A site made of helix, strand and loop asks two things of a binder: side chains that fit its nonpolar patches, and hydrogen-bond partners for the polar groups that lose water on binding. Here the site lies on a bacterial DUF5615 domain-containing protein, and the binder is a 125-residue nanobody. Nothing here has been made or assayed, so all structures and outcomes are computed.

Target sequence: MLPLLIDENLNHQILRGLRLRLPALDYIVAQNATLRGAADETVLEWAAEHGRILVTHDVNTVPRHAYDRVRADQPMPGVVLVPGNLGVGLAISELATLIECSTTAECVNQVFYLPI

Starting nanobody: QVQLVETGGGLVQTGGSLRLSCKASGRYLGLVVFGWFRQAPGKERDFVAKIITIIDIKTYADSVKGRFTISRDNASNMVYLLMNNLKPEDTAVYYCAATRMFRPGGVSEEDYKYWGQGTQVTVSS

Numbering runs sequentially along each chain, with no antibody scheme. Residues belong to the nanobody unless assigned to the target. Each variant is built on the incumbent, the best design so far.

Q: What does I55L+M101D+R103S+P104V do to the starting design?

A: It ranks lower and cannot be placed reliably on the target. In the start, I55 of CDR2 rests against the target's helical P63, R64 and Y67, while M101, R103 and P104 of CDR3 meet target F112, Q110 and Y67/V70, respectively. A charged aspartate beside a phenyl ring may be costly, but no mutation can be blamed alone.

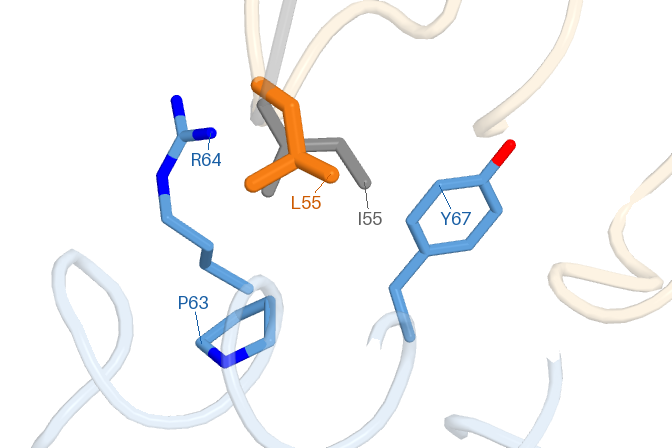
I55L near target P63, R64 and Y67, with the old side chain gray, the new one orange and target residues blue. These views use one predicted model apiece and draw its polar contacts as dashes; some don't hold up in repeat predictions, and the text doesn't count them.

Q: How does I54Y, in CDR2, fare?

A: The modelled interaction gets weaker. I54 lies against target P63, whereas the tyrosine variant has no dependable pose. The larger ring may be hard to accommodate beside the helix.

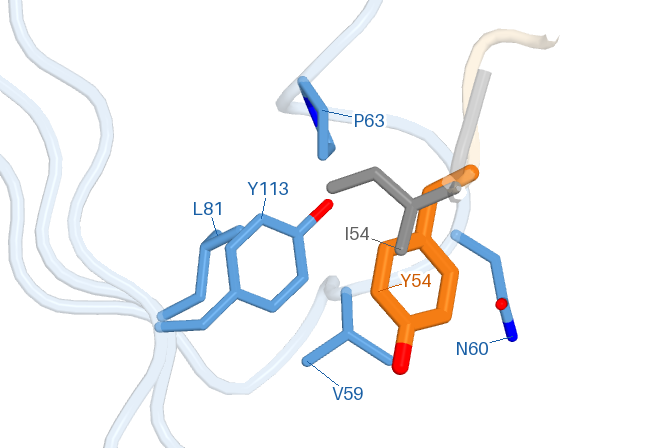
I54Y with target V59, N60, P63, L81 and Y113.

Q: What about I52T+F102I?

A: This is a predicted loss, with an uncertain binding geometry. I52 of CDR2 ordinarily contacts target Y67, while F102 of CDR3 touches target P63 and V111 and pairs its backbone with the latter's. Both replacements offer less nonpolar surface, though their effects cannot be separated.

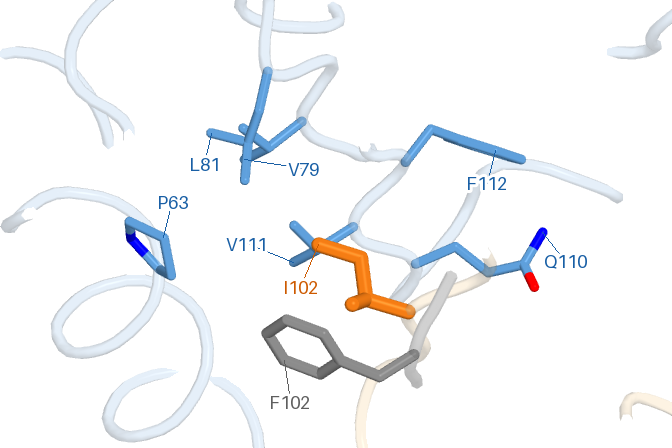
F102I laid onto the earlier design's pose, near target P63, V111 and F112.

Q: How does P104W, in CDR3, compare?

A: It is predicted to bind more weakly. The compact proline ring sits against Y67 and V70 of the target helix. Tryptophan is plausibly too bulky, although the model offers no trustworthy placement to confirm this.

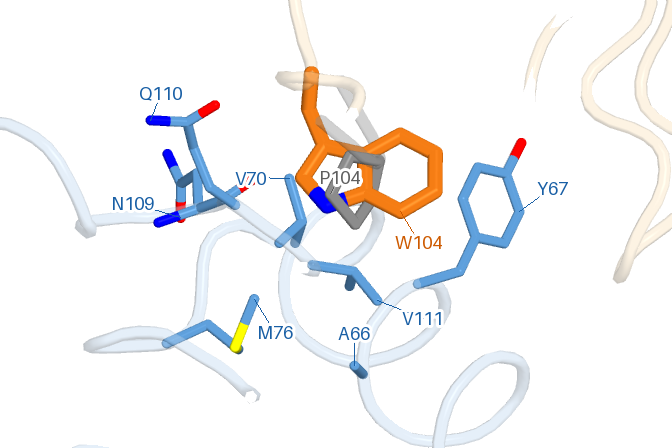
P104W with target Y67, V70, N109 and V111.

Q: What happens with R103N?

A: It ranks higher and becomes the incumbent. Arginine lies along Q110 of the target strand, while the shorter, neutral asparagine only grazes target N109 and Q110. The contacts do not explain the improvement.

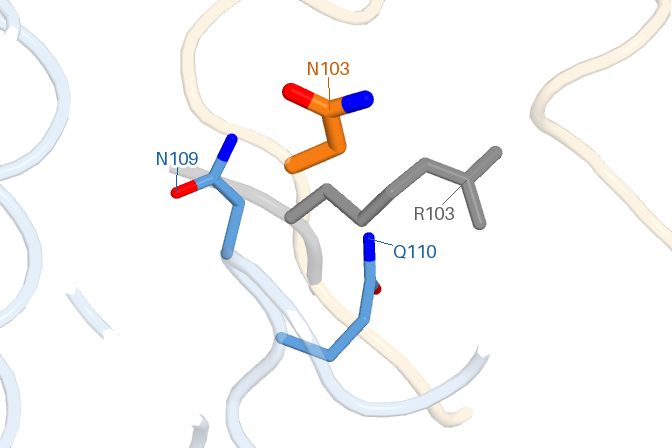
R103N beside target N109 and Q110.

Q: With N103 carried forward, what does P104Q do?

A: The result is a predicted loss. Proline now meets target Y67, V70 and R71, and the glutamine variant cannot be positioned with confidence. A flexible, polar side chain probably suits the tyrosine and valine surface poorly.

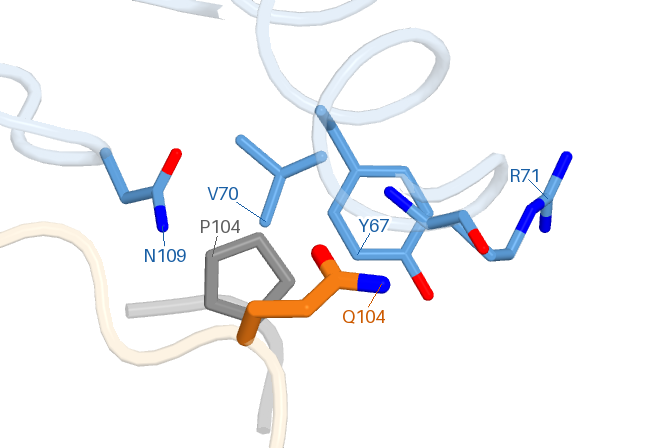
P104Q with target Y67, V70, R71 and N109.

Q: Where does I55F+F102R rank?

A: Far lower, and its pose is unresolved. In the incumbent, I55 covers target P63, R64 and Y67, and F102 spans target Y67 and V111. Crowding at the helix or a charge against nonpolar surface could each be responsible.

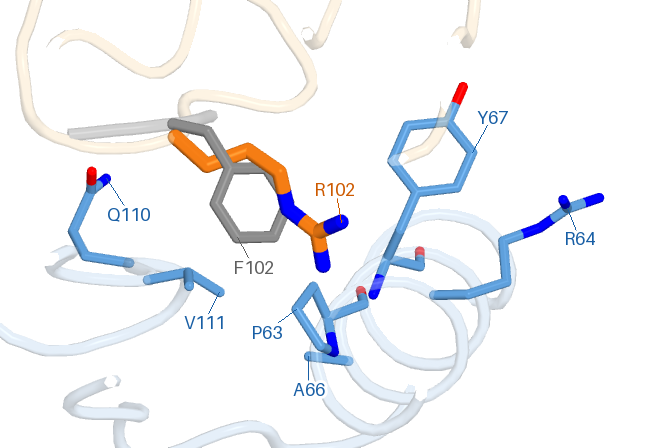
F102R laid onto the earlier design's pose, near target P63, Y67 and V111.

Q: What follows from L29Q+G30A+I57Y+N103R?

A: A large predicted loss, with no reliable new contacts to inspect. L29 and G30 of CDR1 only brush the target around its Y113, while I57 of CDR2 leans on target R64 and Y67. Undoing R103N probably contributes, and a bulky tyrosine at 57 may add to the cost.

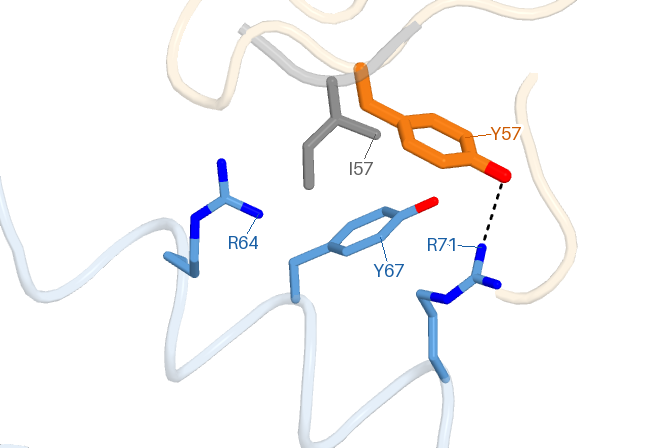
I57Y beside target R64, Y67 and R71.

Q: What is the effect of I52M+I54S+I55T+F102Y?

A: The variant ranks far lower and finds no convincing placement. The three isoleucines form a nonpolar face over target P63, R64, Y67 and Y113, with F102 against target Y67 and V111. Adding hydroxyl groups to this region may leave them cut off from water and unpaired.

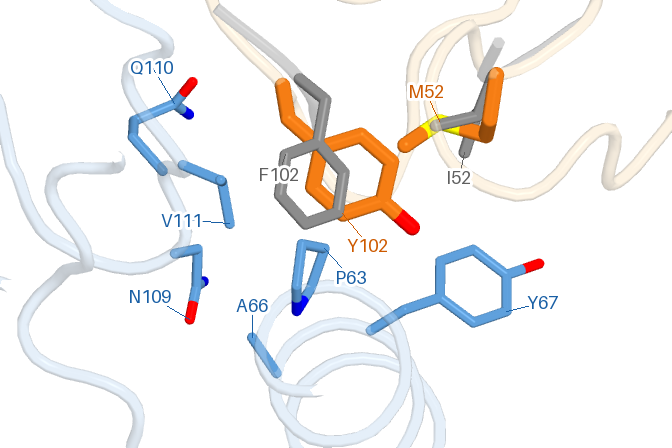
F102Y and I52M laid onto the earlier design's pose, near target P63, Y67 and V111.

Q: And I57G alone?

A: The modelled interaction gets much weaker, and the placement becomes doubtful. Glycine removes the side chain that meets target R64 and Y67 and also loosens the backbone. This position appears to need some hydrocarbon against the helix.

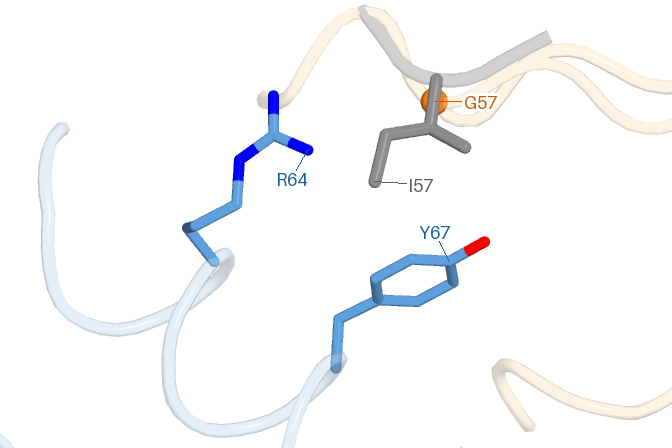
I57G beside target R64 and Y67.

Q: How does V32T+I52K+R100K+F102L fare?

A: It is predicted to bind far more weakly, in no well-defined orientation. In the incumbent, V32 of CDR1 meets target Y113, I52 and F102 share target Y67, and R100 of CDR3 touches target I116 and hydrogen-bonds to the backbone of target P115. Polar or charged replacements against the two tyrosine rings are plausible causes, but none of the four mutations is isolated.

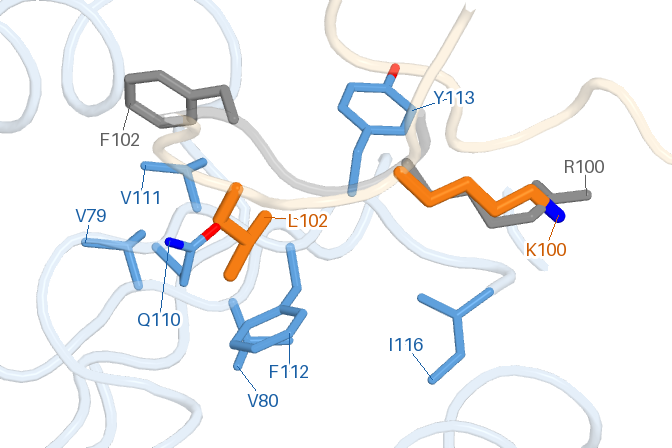
F102L and R100K laid onto the earlier design's pose, near target V111, F112, Y113 and I116.

Q: What does I54V+M101V do?

A: It ranks lower, with an uncertain pose. I54 reaches target P63 and Y113, and M101 lies over target Q110 and F112. Valine keeps the nonpolar character but may be too short at one or both positions.

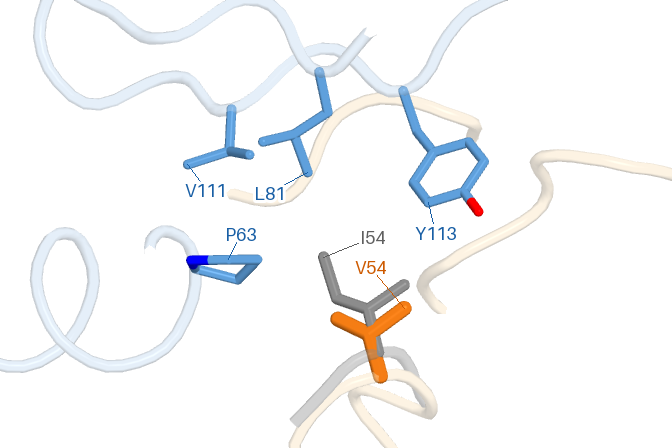
I54V with target P63, L81, V111 and Y113.

Q: How does F102K compare?

A: The predicted loss is large. Phenylalanine bridges target Y67 and V111, whereas the lysine variant cannot be seated reliably. This single mutation suggests that the space between helix and strand tolerates a positive charge poorly.

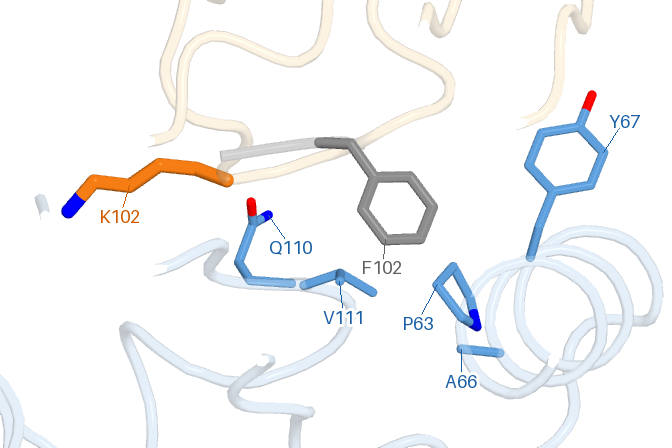
F102K laid onto the earlier design's pose, near target P63, Y67 and V111.

Q: What happens with L29P+V32L+I57V+P104V?

A: The modelled interaction gets stronger, and all four mutations enter the incumbent. V104 keeps contact with target Y67 and V70, though not R71, and adds a backbone hydrogen bond to target N109, plausibly because valine has the amide hydrogen that proline lacks. The longer L32 reaches target V111 as well as Y113. P29 makes no lasting contact, but its neighbor Y28 now settles on target L86 and P115, and R100 comes to rest on target Y113. Meanwhile V57 retains target Y67 but gives up R64, and I52 loses its contact with that tyrosine. The credit belongs to the set.

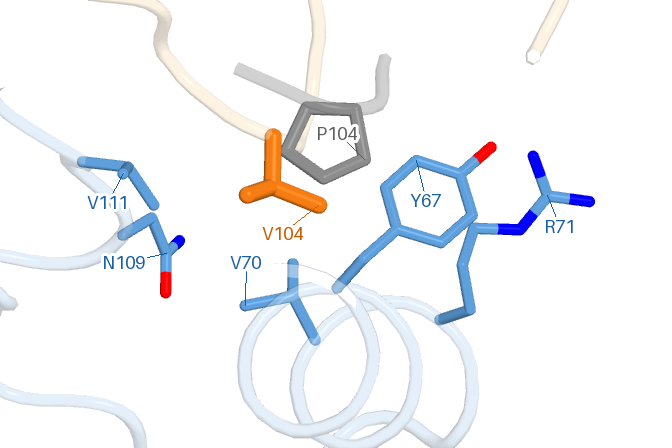
P104V with target Y67, V70, R71 and N109.

Q: What about M101G?

A: It is predicted to bind more weakly. Methionine covers target F112, while glycine only skims the strand from target V111 to Y113. I52 regains target Y67, but the backbone hydrogen bond between R100 and target Y113 disappears, suggesting that methionine both supplies surface and steadies the loop.

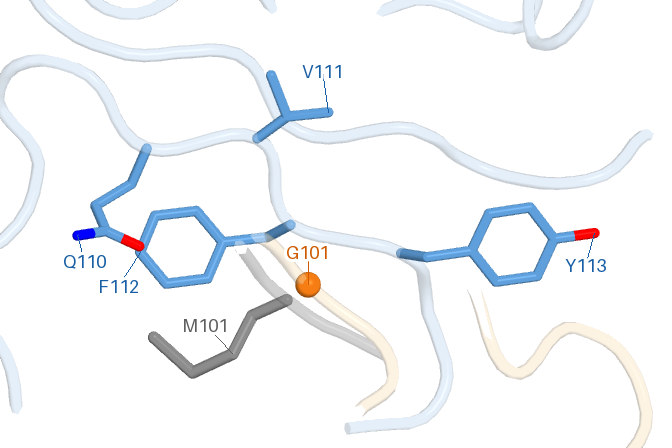
M101G beside target V111, F112 and Y113.

Q: Where does Y28N+G30K+L32A+F102W rank?

A: Far below the incumbent. Y28 lies on target L86, L90 and P115, whereas asparagine merely grazes the proline. A32 loses leucine's hold on target V111 and Y113, and K30 finds no stable partner. W102 preserves the backbone bond to target V111 and adds contact with target Y67, as does I52, so the stripped CDR1 surface is the likelier cause.

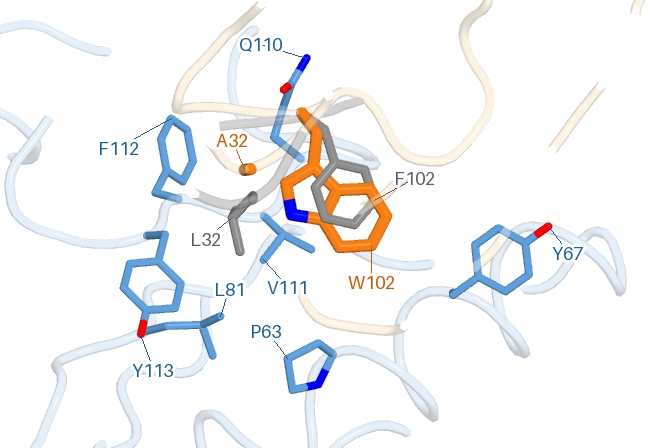
F102W and L32A with target Y67, V111, F112 and Y113.

Q: What follows from L31F+F102L?

A: A large predicted gain, and both mutations are kept. L31 of CDR1 only brushes target Y113, and F31 has no consistent target contact. L102 retains the backbone bond to target V111 but loses phenylalanine's packing there, so these residues' own contacts do not explain the result. New contacts appear elsewhere: L32 with target F112, I54 with target N60, and M101 with target I116. The pair may let the loops settle closer. F102L also occurs in an earlier variant that ranks far lower, a reminder that a combined result does not judge each member.

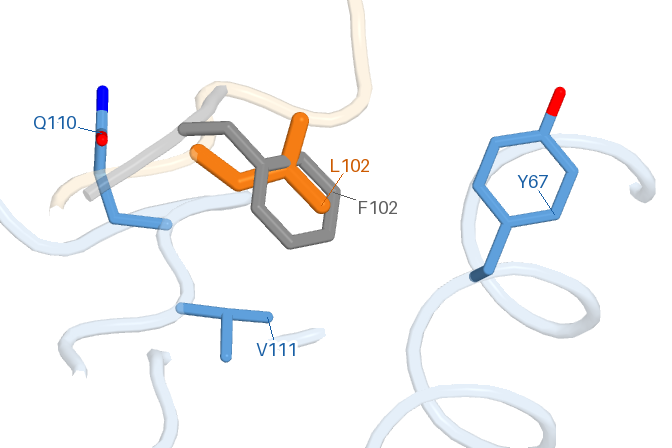
F102L with target Y67, Q110 and V111.

Q: How does N103Q+V104P fare?

A: It ranks lower. Glutamine meets target Q110 as asparagine does, and proline still touches target Y67 and V70, but the backbone bond to target N109 is gone. L32, I54 and M101 also lose target F112, Y113 and I116, respectively, although Y28 gains target N85 and L102 gains target V111. This fits a role for the backbone amide at 104, without isolating it.

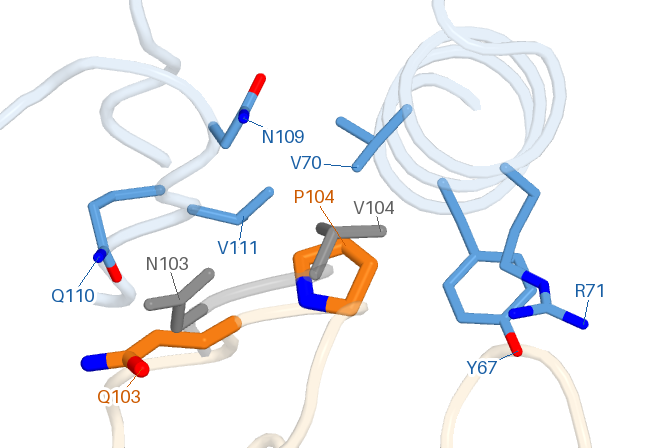
V104P and N103Q with target Y67, V70, N109 and Q110.

The best design overall carries L29P+L31F+V32L+I57V+F102L+R103N+P104V. It ranks far higher than the start, and its interface is predicted with confidence.

Final nanobody: QVQLVETGGGLVQTGGSLRLSCKASGRYPGFLVFGWFRQAPGKERDFVAKIITIIDVKTYADSVKGRFTISRDNASNMVYLLMNNLKPEDTAVYYCAATRMLNVGGVSEEDYKYWGQGTQVTVSS

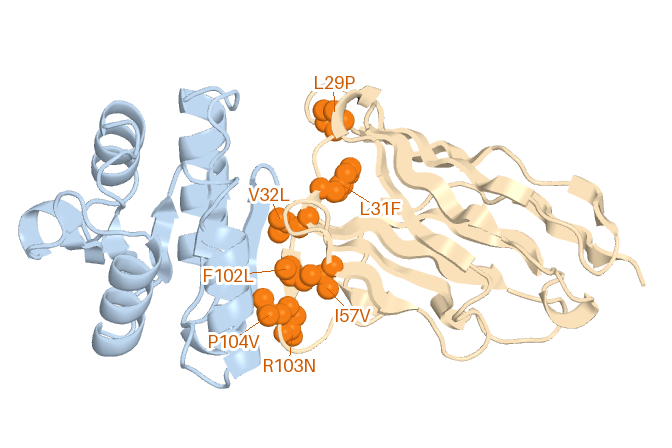
The whole final complex, with the target pale blue, the nanobody pale orange and side chains that differ from the start as orange spheres.

The predictions favor a CDR3 that pairs its backbone with the target: R100 with target Y113, L102 with target V111, and V104 with target N109. Along this stretch, they favor methionine at 101 over target F112, a nonpolar residue such as leucine at 102, asparagine over arginine at 103, and a compact hydrophobic residue with a free backbone amide at 104. R100 and the nanobody's Y114 add hydrogen bonds to the backbone of target P115 and I116.

On the helix side, the preferred surface is aliphatic, with I52, I54, I55 and V57 around target P63, R64 and Y67. In CDR1, it is an aromatic Y28 against target L86, L90 and P115, and L32 across target V111 to Y113. The predictions disfavor glycine at 57 or 101, large rings at 54 or 104, glutamine at 104, and positive charge at 102.